# Editing a nanobody against a Raineyella PqqD family chaperone

This site poses a mixed chemical problem: hydrophobic side chains from helices and a strand lie close to both acidic and basic residues. A binder has to cover the nonpolar surface while accommodating the charges around it. The target is a PqqD family peptide modification chaperone from Raineyella, and the binder is a nanobody.

Target sequence: MNVGSDAKENPSCEQLGYRLADGVGAVEVDGIFYVAPVPQGPIRILAGSAAVIWRELITDGSAGTLADRVAGSVGVDVAEVRASVRMFIDELLRDGLLTRR

Starting nanobody: QVQLVESGGGSVQAGGSLRLSCAASGTTGNIRIVGWFRQAPGKEREGVAALRTRGGRTYYADSVKGRFTVSLDNAKNTVYLQMNSLKPEDTALYYCAASGFTSFDVLSVEVYGYWGQGTQVTVSA

Predicted starting complex, target first:
């Protein structure tokens, strides 16, 4: 589902999702992601569980299923990851590496 | 680029206290979580405590909960590990580690991309 944010005062009715911000590049080497604003920005390193969240996010940016997909990929209850997934997304948005679609 | 330097290690009798420091330098504004890890001889490196740099939320391994406190001094770009009621089993090389992103399982070594050289803590019976 995709809902327009400007059509109503309840934009959360829109399809909520994320995409890589314009001008941000990413490469993966041995399960670690190196992400940077192009052409000149600091390289950010995503490893371990952060790389897991990133991989699910970039594969499918849908906000409503992300935590479930992360939990499924590592075999844990979604309650164990939900807050961390939310915080991770907020950090990426704040840092300009991710944007809402 | 982030560099981490630990200090404050040493020898102490059981029941004593030590405070470890982790001074961060370089592009420290990108650090989102700092963790303390330890490695005893013959054992794997294990997470001890972690702190989010925004909001200050802390995490502790069960083995140290109630005895260790992690804290942040933003003005000095320094994270501390206050270790009270020390036991011989706390003897280890203690490492500071940092990540530019927080995640789940923040006491896992795999989350952290920056590491210090370590500082030795020895607790005598």
């Amino acid at each position: 589902m995709n809902v327009g944010s400007d059509a109503k005062e309840n934009p959360s009715c829109e399809q909520l999702g994320y995409r890589l911000a314009d001008g941000v590049g990413a490469v993966e080497v041995d399960g670690i992601f190196y992400v940077a604003p192009v052409p000149q920005g600091p390289i950010r390193i995503l490893a371990g569980s952060a790389a897991v969240i990133w991989r699910e996010l970039i594969t499918d940016g849908s906000a409503g299923t992300l935590a479930d997909r992360v939990a499924g990929s590592v075999g844990v209850d979604v309650a164990e990851v939900r807050a961390s997934v939310r915080m991770f997304i907020d950090e990426l948005l704040r840092d300009g590496l991710l944007t809402r679609r | 680029q982030v560099q981490l330097v630990e200090s404050g290690g040493g020898s102490v009798q059981a029941g004593g206290s030590l405070r470890l420091s982790c001074a961060a330098s370089g592009t420290t504004g990108n650090i989102r979580i700092v963790g303390w890890f330890r490695q005893a001889p013959g054992k794997e490196r294990e997470g001890v405590a972690a702190l989010r740099t925004r909001g200050g939320r802390t995490y502790y391994a069960d083995s140290v909960k109630g005895r260790f406190t992690v804290s942040l001094d933003n003005a000095k770009n320094t994270v501390y590990l206050q270790m009270n009621s020390l036991k011989p089993e706390d003897t280890a090389l203690y490492y500071c580690a940092a990540s530019g992103f927080t995640s789940f399982d923040v006491l896992s070594v795999e989350v952290y991309g920056y590491w210090g050289q370590g500082t030795q803590v020895t607790v005598s019976a």

All structures and binding outcomes here were computed, and none was measured. Numbering runs sequentially along each chain rather than following an antibody scheme.

In the starting model, the binder's CDR3 loop made most of the contacts. Its F101 lay against target R44, I45, L46, F88, L92 and L97, and its F104 against target S49, V52, I53, V70, V74 and V81. From CDR1, R32 formed a salt bridge with target D95. Each candidate was made by editing the current lead, the best nanobody up to that point, and was compared with it.

## Candidate 1: R52Y/V111P

The predicted effect of R52Y/V111P was roughly affinity-neutral. In CDR2, R52 had rested against target M87, whereas tyrosine only grazed target S84. In CDR3, proline brushed target A47, G48 and S49 as lightly as valine had.

Elsewhere, binder R32 gained a salt bridge with target E91, and binder S103 lost its hydrogen bonds to the backbone of target S49 and A50. These shifts may have offset each other. The starting design remained the current lead.

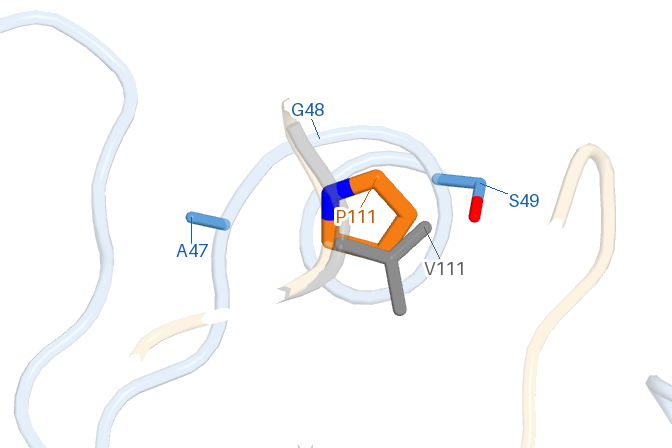
V111P beside target A47, G48 and S49, with the old side chain gray, the new one orange and target residues blue. These views use one predicted model apiece and draw its polar contacts as dashes; only those that persist from model to model count as bonds in the text.

## Candidate 2: F101M/T102R/S103H

Following F101M/T102R/S103H, the binder was predicted to bind far less tightly. It could not be placed reliably, so only the old contacts offer clues. Binder F101 had filled a hydrophobic patch, T102 had touched target M87, and S103 had fitted against target S49 and A50. Losing the ring while enlarging both neighbours plausibly spoiled the fit of CDR3, though no single edit can be blamed.

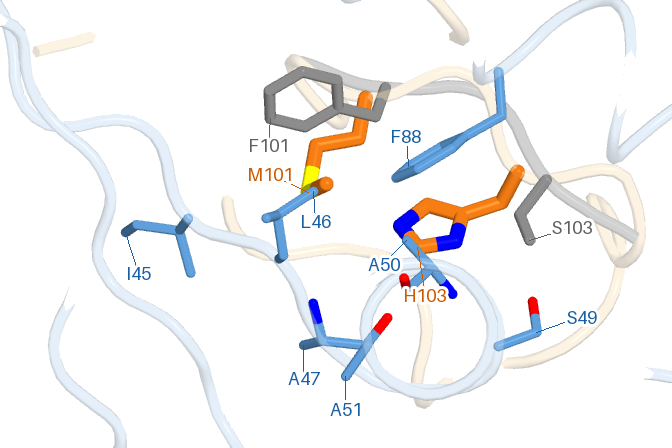
F101M and S103H overlaid on the earlier pose, near target I45, L46, S49, A50 and F88.

## Candidate 3: R32K/R54K/D105T

The R32K/R54K/D105T edits severely compromised predicted affinity and left the binding geometry uncertain. Binder R32 had paired with target D95, R54 in CDR2 had sat near the like-charged target R94, and D105 in CDR3 had lacked a consistent partner. Lysine keeps arginine's charge but lacks its flat, hydrogen-bonding guanidinium group. That difference may have mattered, as may an effect of D105T on loop shape.

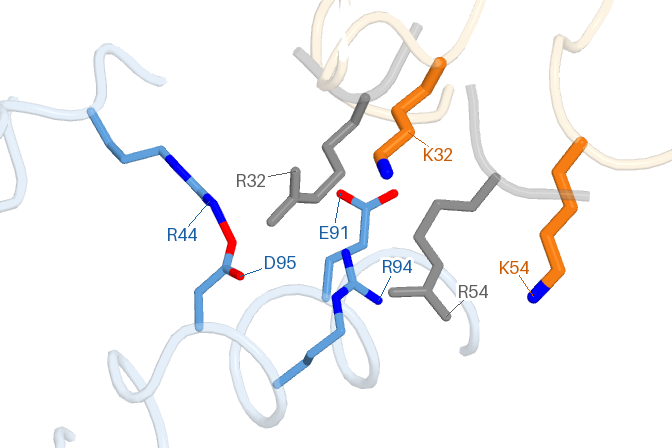
R32K and R54K with target R44, E91, R94 and D95.

## Candidate 4: F101N/F104L

F101N/F104L was computed to be strongly affinity-reducing, and no dependable complex emerged. Both binder phenylalanines had occupied largely hydrophobic surfaces. Asparagine would offer a polar amide to target L46, F88 and L92, while leucine would bring less bulk to target I53, V70 and V74. Either could have undermined the loop's hold.

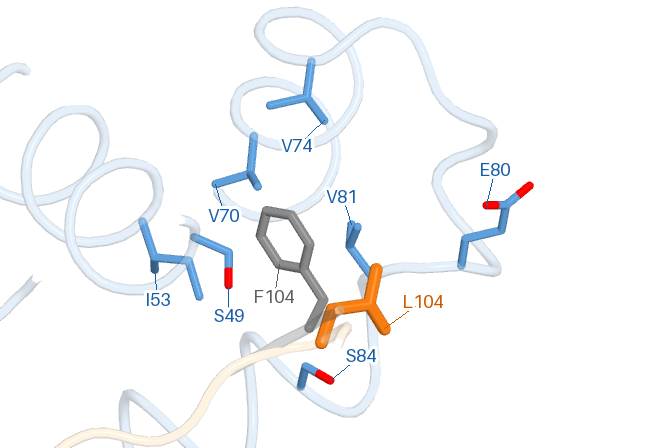
F104L superimposed on the earlier pose, among target I53, V70, V74 and V81.

## Candidate 5: G100Y/F101Y

After G100Y/F101Y, much weaker binding was expected. The new contacts could not be assigned. Binder G100 had hydrogen-bonded through its backbone to target R44, and a tyrosine there might have crowded or reshaped the loop. At binder position 101, the added hydroxyl might have been buried among target leucines without a partner.

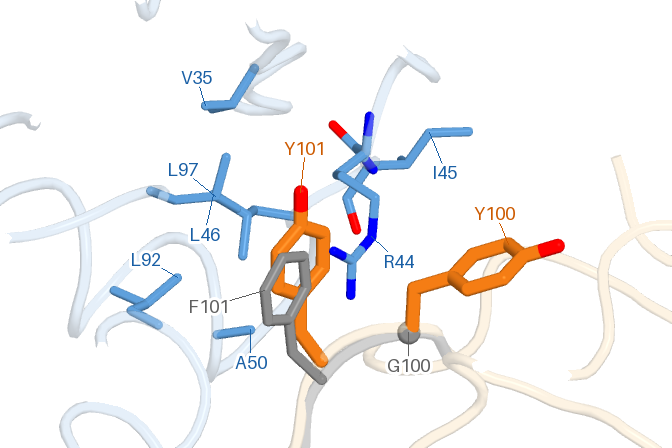
G100Y and F101Y overlaid on the earlier pose, with target R44, I45, L46, L92 and L97.

## Candidate 6: R32M/R52Y/V111I

The R32M/R52Y/V111I edits sharply lowered modelled affinity, with no trustworthy placement of the binder. Methionine could not keep the salt bridge from binder R32 to target D95. That loss is a reasonable suspect, since R52Y had been tolerated in candidate 1 and binder V111 had only skimmed the target, but it was not tested alone.

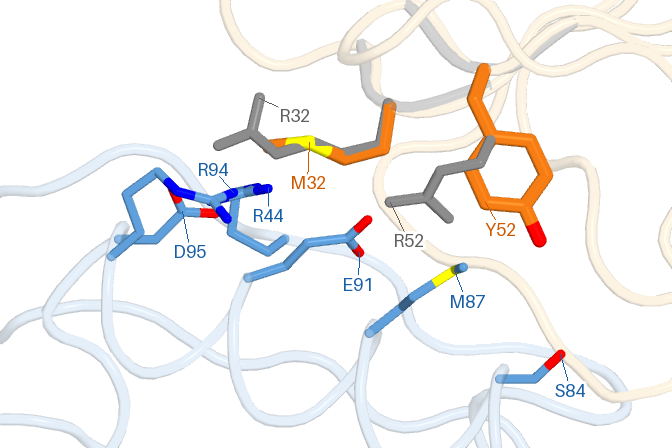
R32M and R52Y laid over the earlier pose, near target S84, M87, E91 and D95.

## Candidate 7: R32F/S103Y

The prediction for R32F/S103Y was a large loss of affinity, without a well-defined complex. Phenylalanine removed the charge that binder R32 had presented to target D95. Tyrosine put a large ring where the small binder S103 had nestled against target S49 and A50. Lost charge pairing, crowding or both could account for the result.

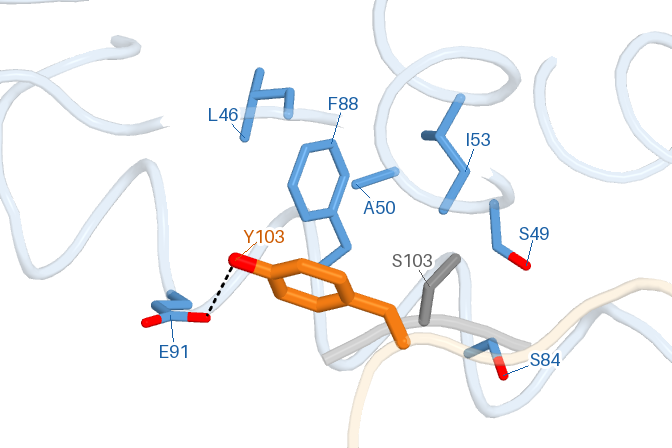
S103Y with target S49, A50, I53, S84 and F88.

## Candidate 8: F104N

With F104N, the binder was predicted to hold the target far less tightly, and its position became uncertain. This single edit isolated the ring that had lain against target I53, V70, V74 and V81. Asparagine is smaller and costly to remove from water, so it probably could not replace that hydrophobic packing. The starting design was still the current lead.

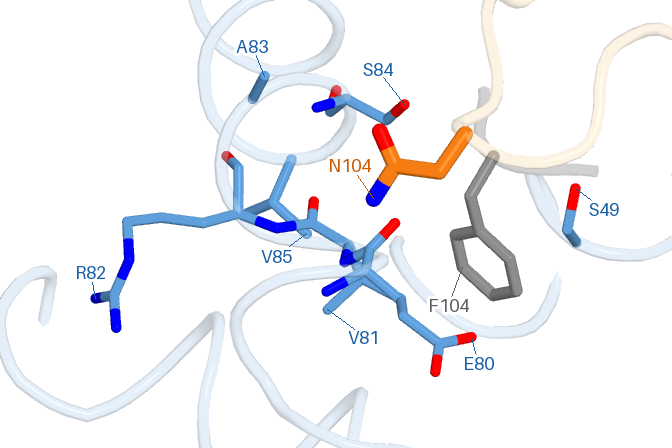
F104N overlaid on the earlier pose, beside target S49, E80, V81 and S84.

## Candidate 9: G100Q/T102S

The G100Q/T102S edits greatly boosted predicted affinity. Where glycine had offered only a backbone hydrogen bond, binder Q100 laid a side chain against target R44. Binder S102 kept threonine's contact with target M87 and its backbone hydrogen bond to target E91, and added a side-chain hydrogen bond to that glutamate.

Binder R32 also gained a salt bridge with target E91, and binder F104 reached target S84, although binder S103 lost its bonds to the backbone of target S49 and A50. Glutamine's added surface and serine's less hindered hydroxyl may both have helped. The pair was carried forward in the new lead.

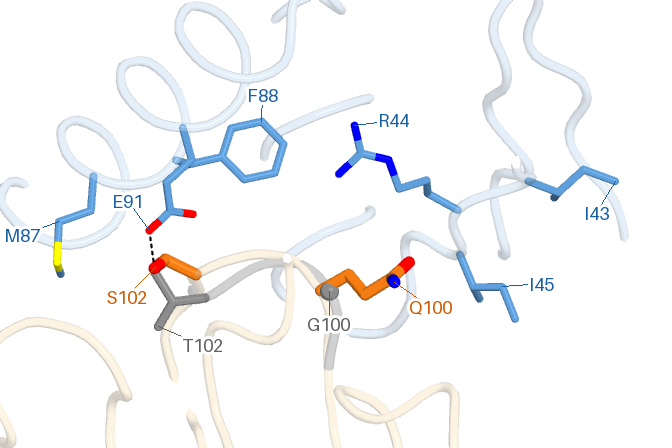
G100Q and T102S with target R44, M87, F88 and E91.

## Candidate 10: R52S/R54Q/S103D

R52S/R54Q/S103D was modelled as strongly affinity-reducing, with no reliable bound arrangement. In the current lead, binder R52 hydrogen-bonded to target S84 and touched target M87, a reach serine would lack. Aspartate at binder position 103 would press a charge against target S49 and A50. Any relief from removing binder R54's charge near target R94 was apparently outweighed.

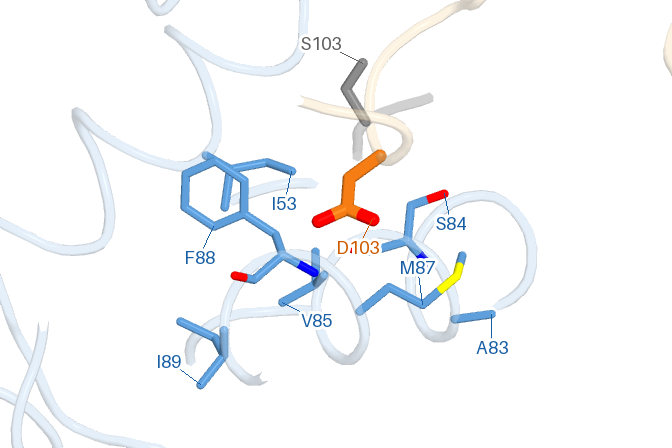
S103D superimposed on the earlier pose, near target I53, S84, M87 and F88.

## Candidate 11: F104D

Following F104D, binding was expected to be far weaker, and the model gave no credible placement. Aspartate would bring a carboxylate to the target valines and isoleucine that the ring had covered. Together with F104N, this suggested that small polar side chains suit this patch poorly, whether charged or neutral.

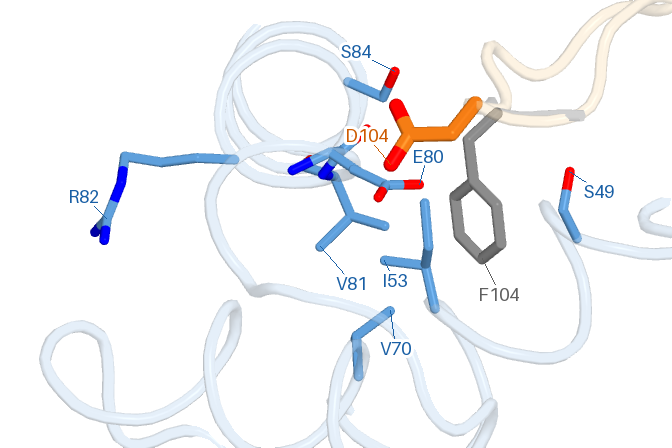
F104D laid over the earlier pose, with target S49, I53, V70, E80 and V81.

## Candidate 12: N30G/R32K

The N30G/R32K edits compromised predicted affinity. In CDR1, glycine gave up the contact that N30 had made with target R44. Binder K32 kept the salt bridge to target D95 and still touched target E91, but no longer formed a salt bridge with it, and sat near the positive target R44. Binder S103 regained its bonds to the target backbone, which seemingly did not make up for the thinner CDR1 interface.

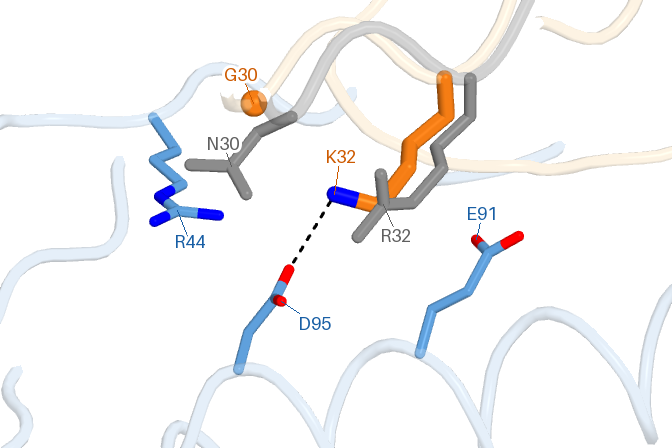
N30G and R32K with target R44, E91 and D95.

## Candidate 13: S102I

The computed effect of S102I was a steep fall in affinity, leaving no dependable view of the contacts. Isoleucine lacks the hydroxyl through which binder S102 had bonded to target E91. Its branched bulk may also have crowded target M87 or distorted the loop. A nearby methionine was evidently not enough to make this a place for a large hydrophobic residue.

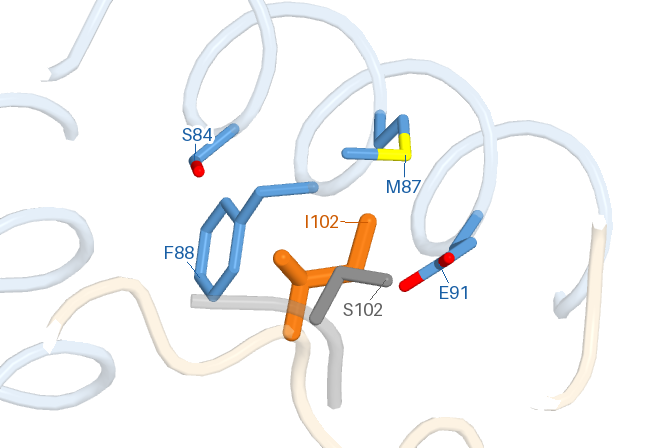
S102I overlaid on the earlier pose, beside target S84, M87, F88 and E91.

## Candidate 14: N30F

After N30F, the binder was predicted to bind more tightly. Asparagine had touched target R44, while phenylalanine lay against both target R44 and D95. An aromatic ring offers a broad face to an arginine side chain, so better coverage of this charged edge is a plausible explanation. N30F joined G100Q/T102S in the current lead.

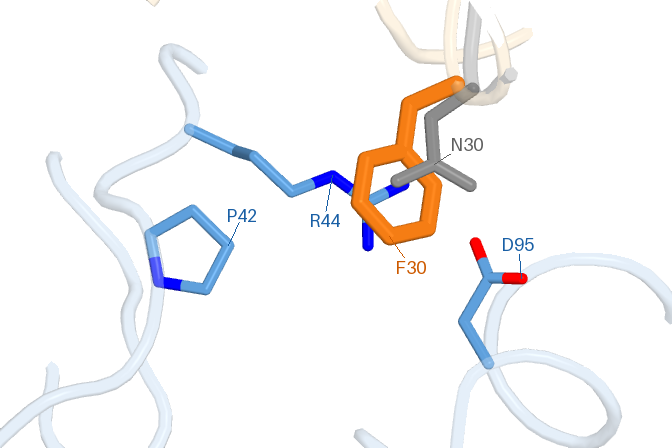
N30F with target P42, R44 and D95.

## Candidate 15: G113F

The G113F edit cut modelled affinity heavily. In CDR3, glycine had scarcely reached target I45. Phenylalanine made fuller contact with it, but the neighbouring binder Y114 lost its own contact with that residue. The new ring may have displaced the old one, though this exchange does not readily explain so large a loss.

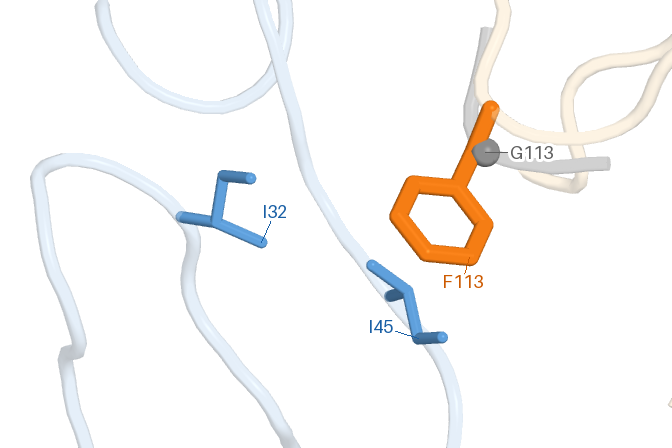
G113F beside target I32 and I45.

## Candidate 16: S103A/D105G/G113P

S103A/D105G/G113P was predicted to be affinity-enhancing. Binder A103 gave up serine's hydrogen bond to target S49, yet stayed against target S49 and A50 and kept its backbone bond to target S84. D105G removed only a glancing contact with target S49. Binder P113 settled against target I45 without dislodging binder Y114, while binder Q100 lost a backbone hydrogen bond to target R44.

Compact nonpolar packing, or a loop conformation favored by the new proline and glycine, may have outweighed the lost hydrogen bonds. The contributions could not be separated, and all three edits entered the current lead.

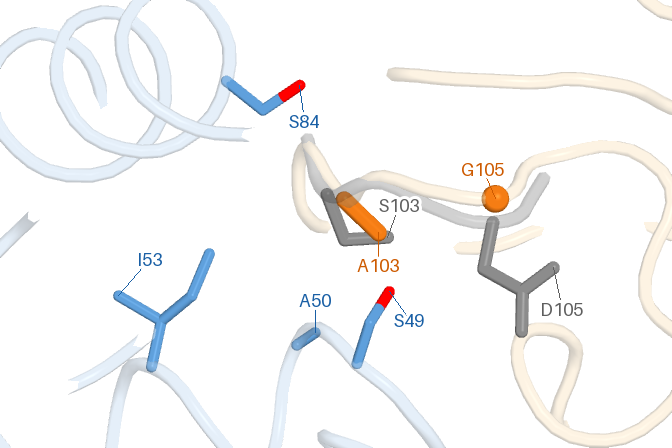
S103A and D105G with target S49, A50, I53 and S84.

## Candidate 17: F101L

Following F101L, the binder was expected to bind less tightly. Leucine retained contact with target L46, F88 and L92 but no longer reached target R44, I45 or L97. Hydrophobic character seemed enough to occupy part of this patch, while spanning it probably took the larger, flat ring.

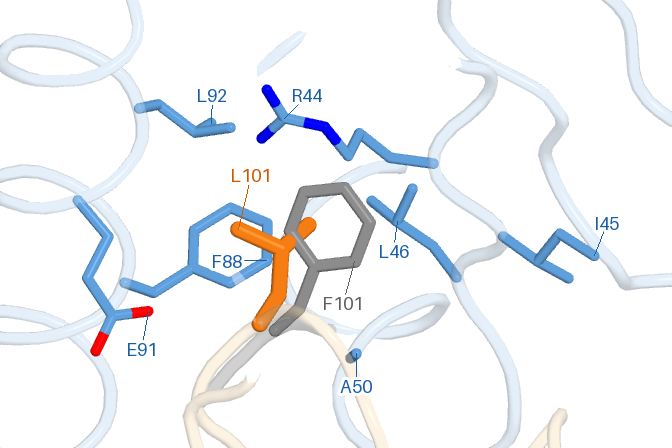
F101L among target R44, I45, L46, F88 and L92.

## Candidate 18: R52F/Q100P/S102G

The R52F/Q100P/S102G edits badly compromised computed affinity, and no convincing complex was found. They removed the side-chain groups that had hydrogen-bonded from binder R52 to target S84 and from binder S102 to target E91. Proline also replaced the glutamine lying against target R44 and would constrain the backbone next to binder F101. Any of these changes could have contributed.

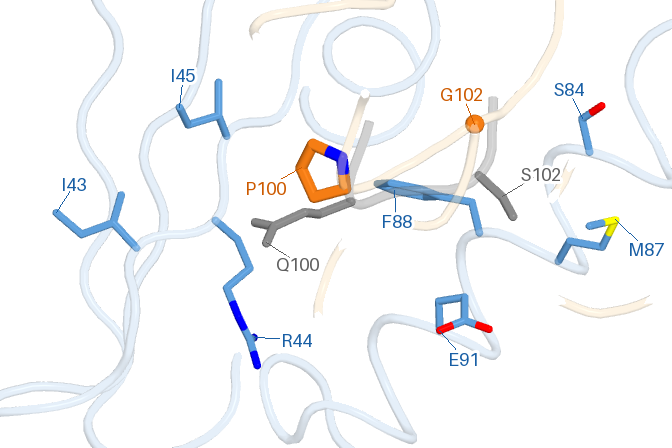
Q100P and S102G with target R44, S84, M87 and E91.

## Candidate 19: Y114V

Y114V was modelled as approximately affinity-neutral. The CDR3 tyrosine had leaned on target I45, whereas valine made no lasting contact. That interaction appeared dispensable here, perhaps because binder P113 also covered target I45. The edit was not carried forward.

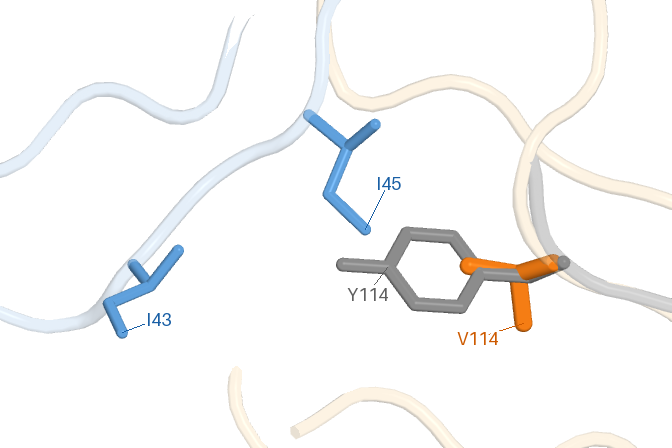
Y114V beside target I43 and I45.

## The resulting design and what this target wants

The best design overall was candidate 16, carrying N30F/G100Q/T102S/S103A/D105G/G113P. It was predicted to bind far better than the starting nanobody, and its interface was modelled with confidence.

Final nanobody: QVQLVESGGGSVQAGGSLRLSCAASGTTGFIRIVGWFRQAPGKEREGVAALRTRGGRTYYADSVKGRFTVSLDNAKNTVYLQMNSLKPEDTALYYCAASQFSAFGVLSVEVYPYWGQGTQVTVSA

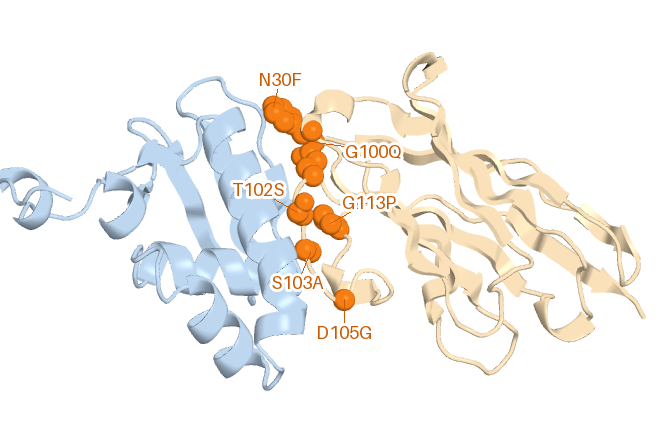
The whole final complex, with the target pale blue, the binder pale orange and side chains that differ from the start as orange spheres.

The predictions favor a CDR3 anchored by phenylalanines at 101 and 104, the first spanning the patch around target L46, F88 and L92, and the second covering target I53, V70, V74 and V81. Between them, they favor small residues: serine at 102 to hydrogen-bond with target E91, and alanine at 103 against target S49 and A50. Glutamine at binder position 100 and proline at 113 add packing on target R44 and I45, respectively. These last four choices were each introduced only alongside other edits.

At the charged edge, the models favor binder F30 against target R44 and D95, and binder R32 paired with target E91 and D95. Every candidate that replaced R32 fared worse, although each carried other edits too. Binder positions 52, 111 and 114 tolerated some change.

The predictions argue against shrinking binder F101 to leucine, placing small polar residues at 104, putting isoleucine at 102 or adding phenylalanine at 113. With less certainty, because the evidence came from combined edits, they also discourage bulk or charge at 103.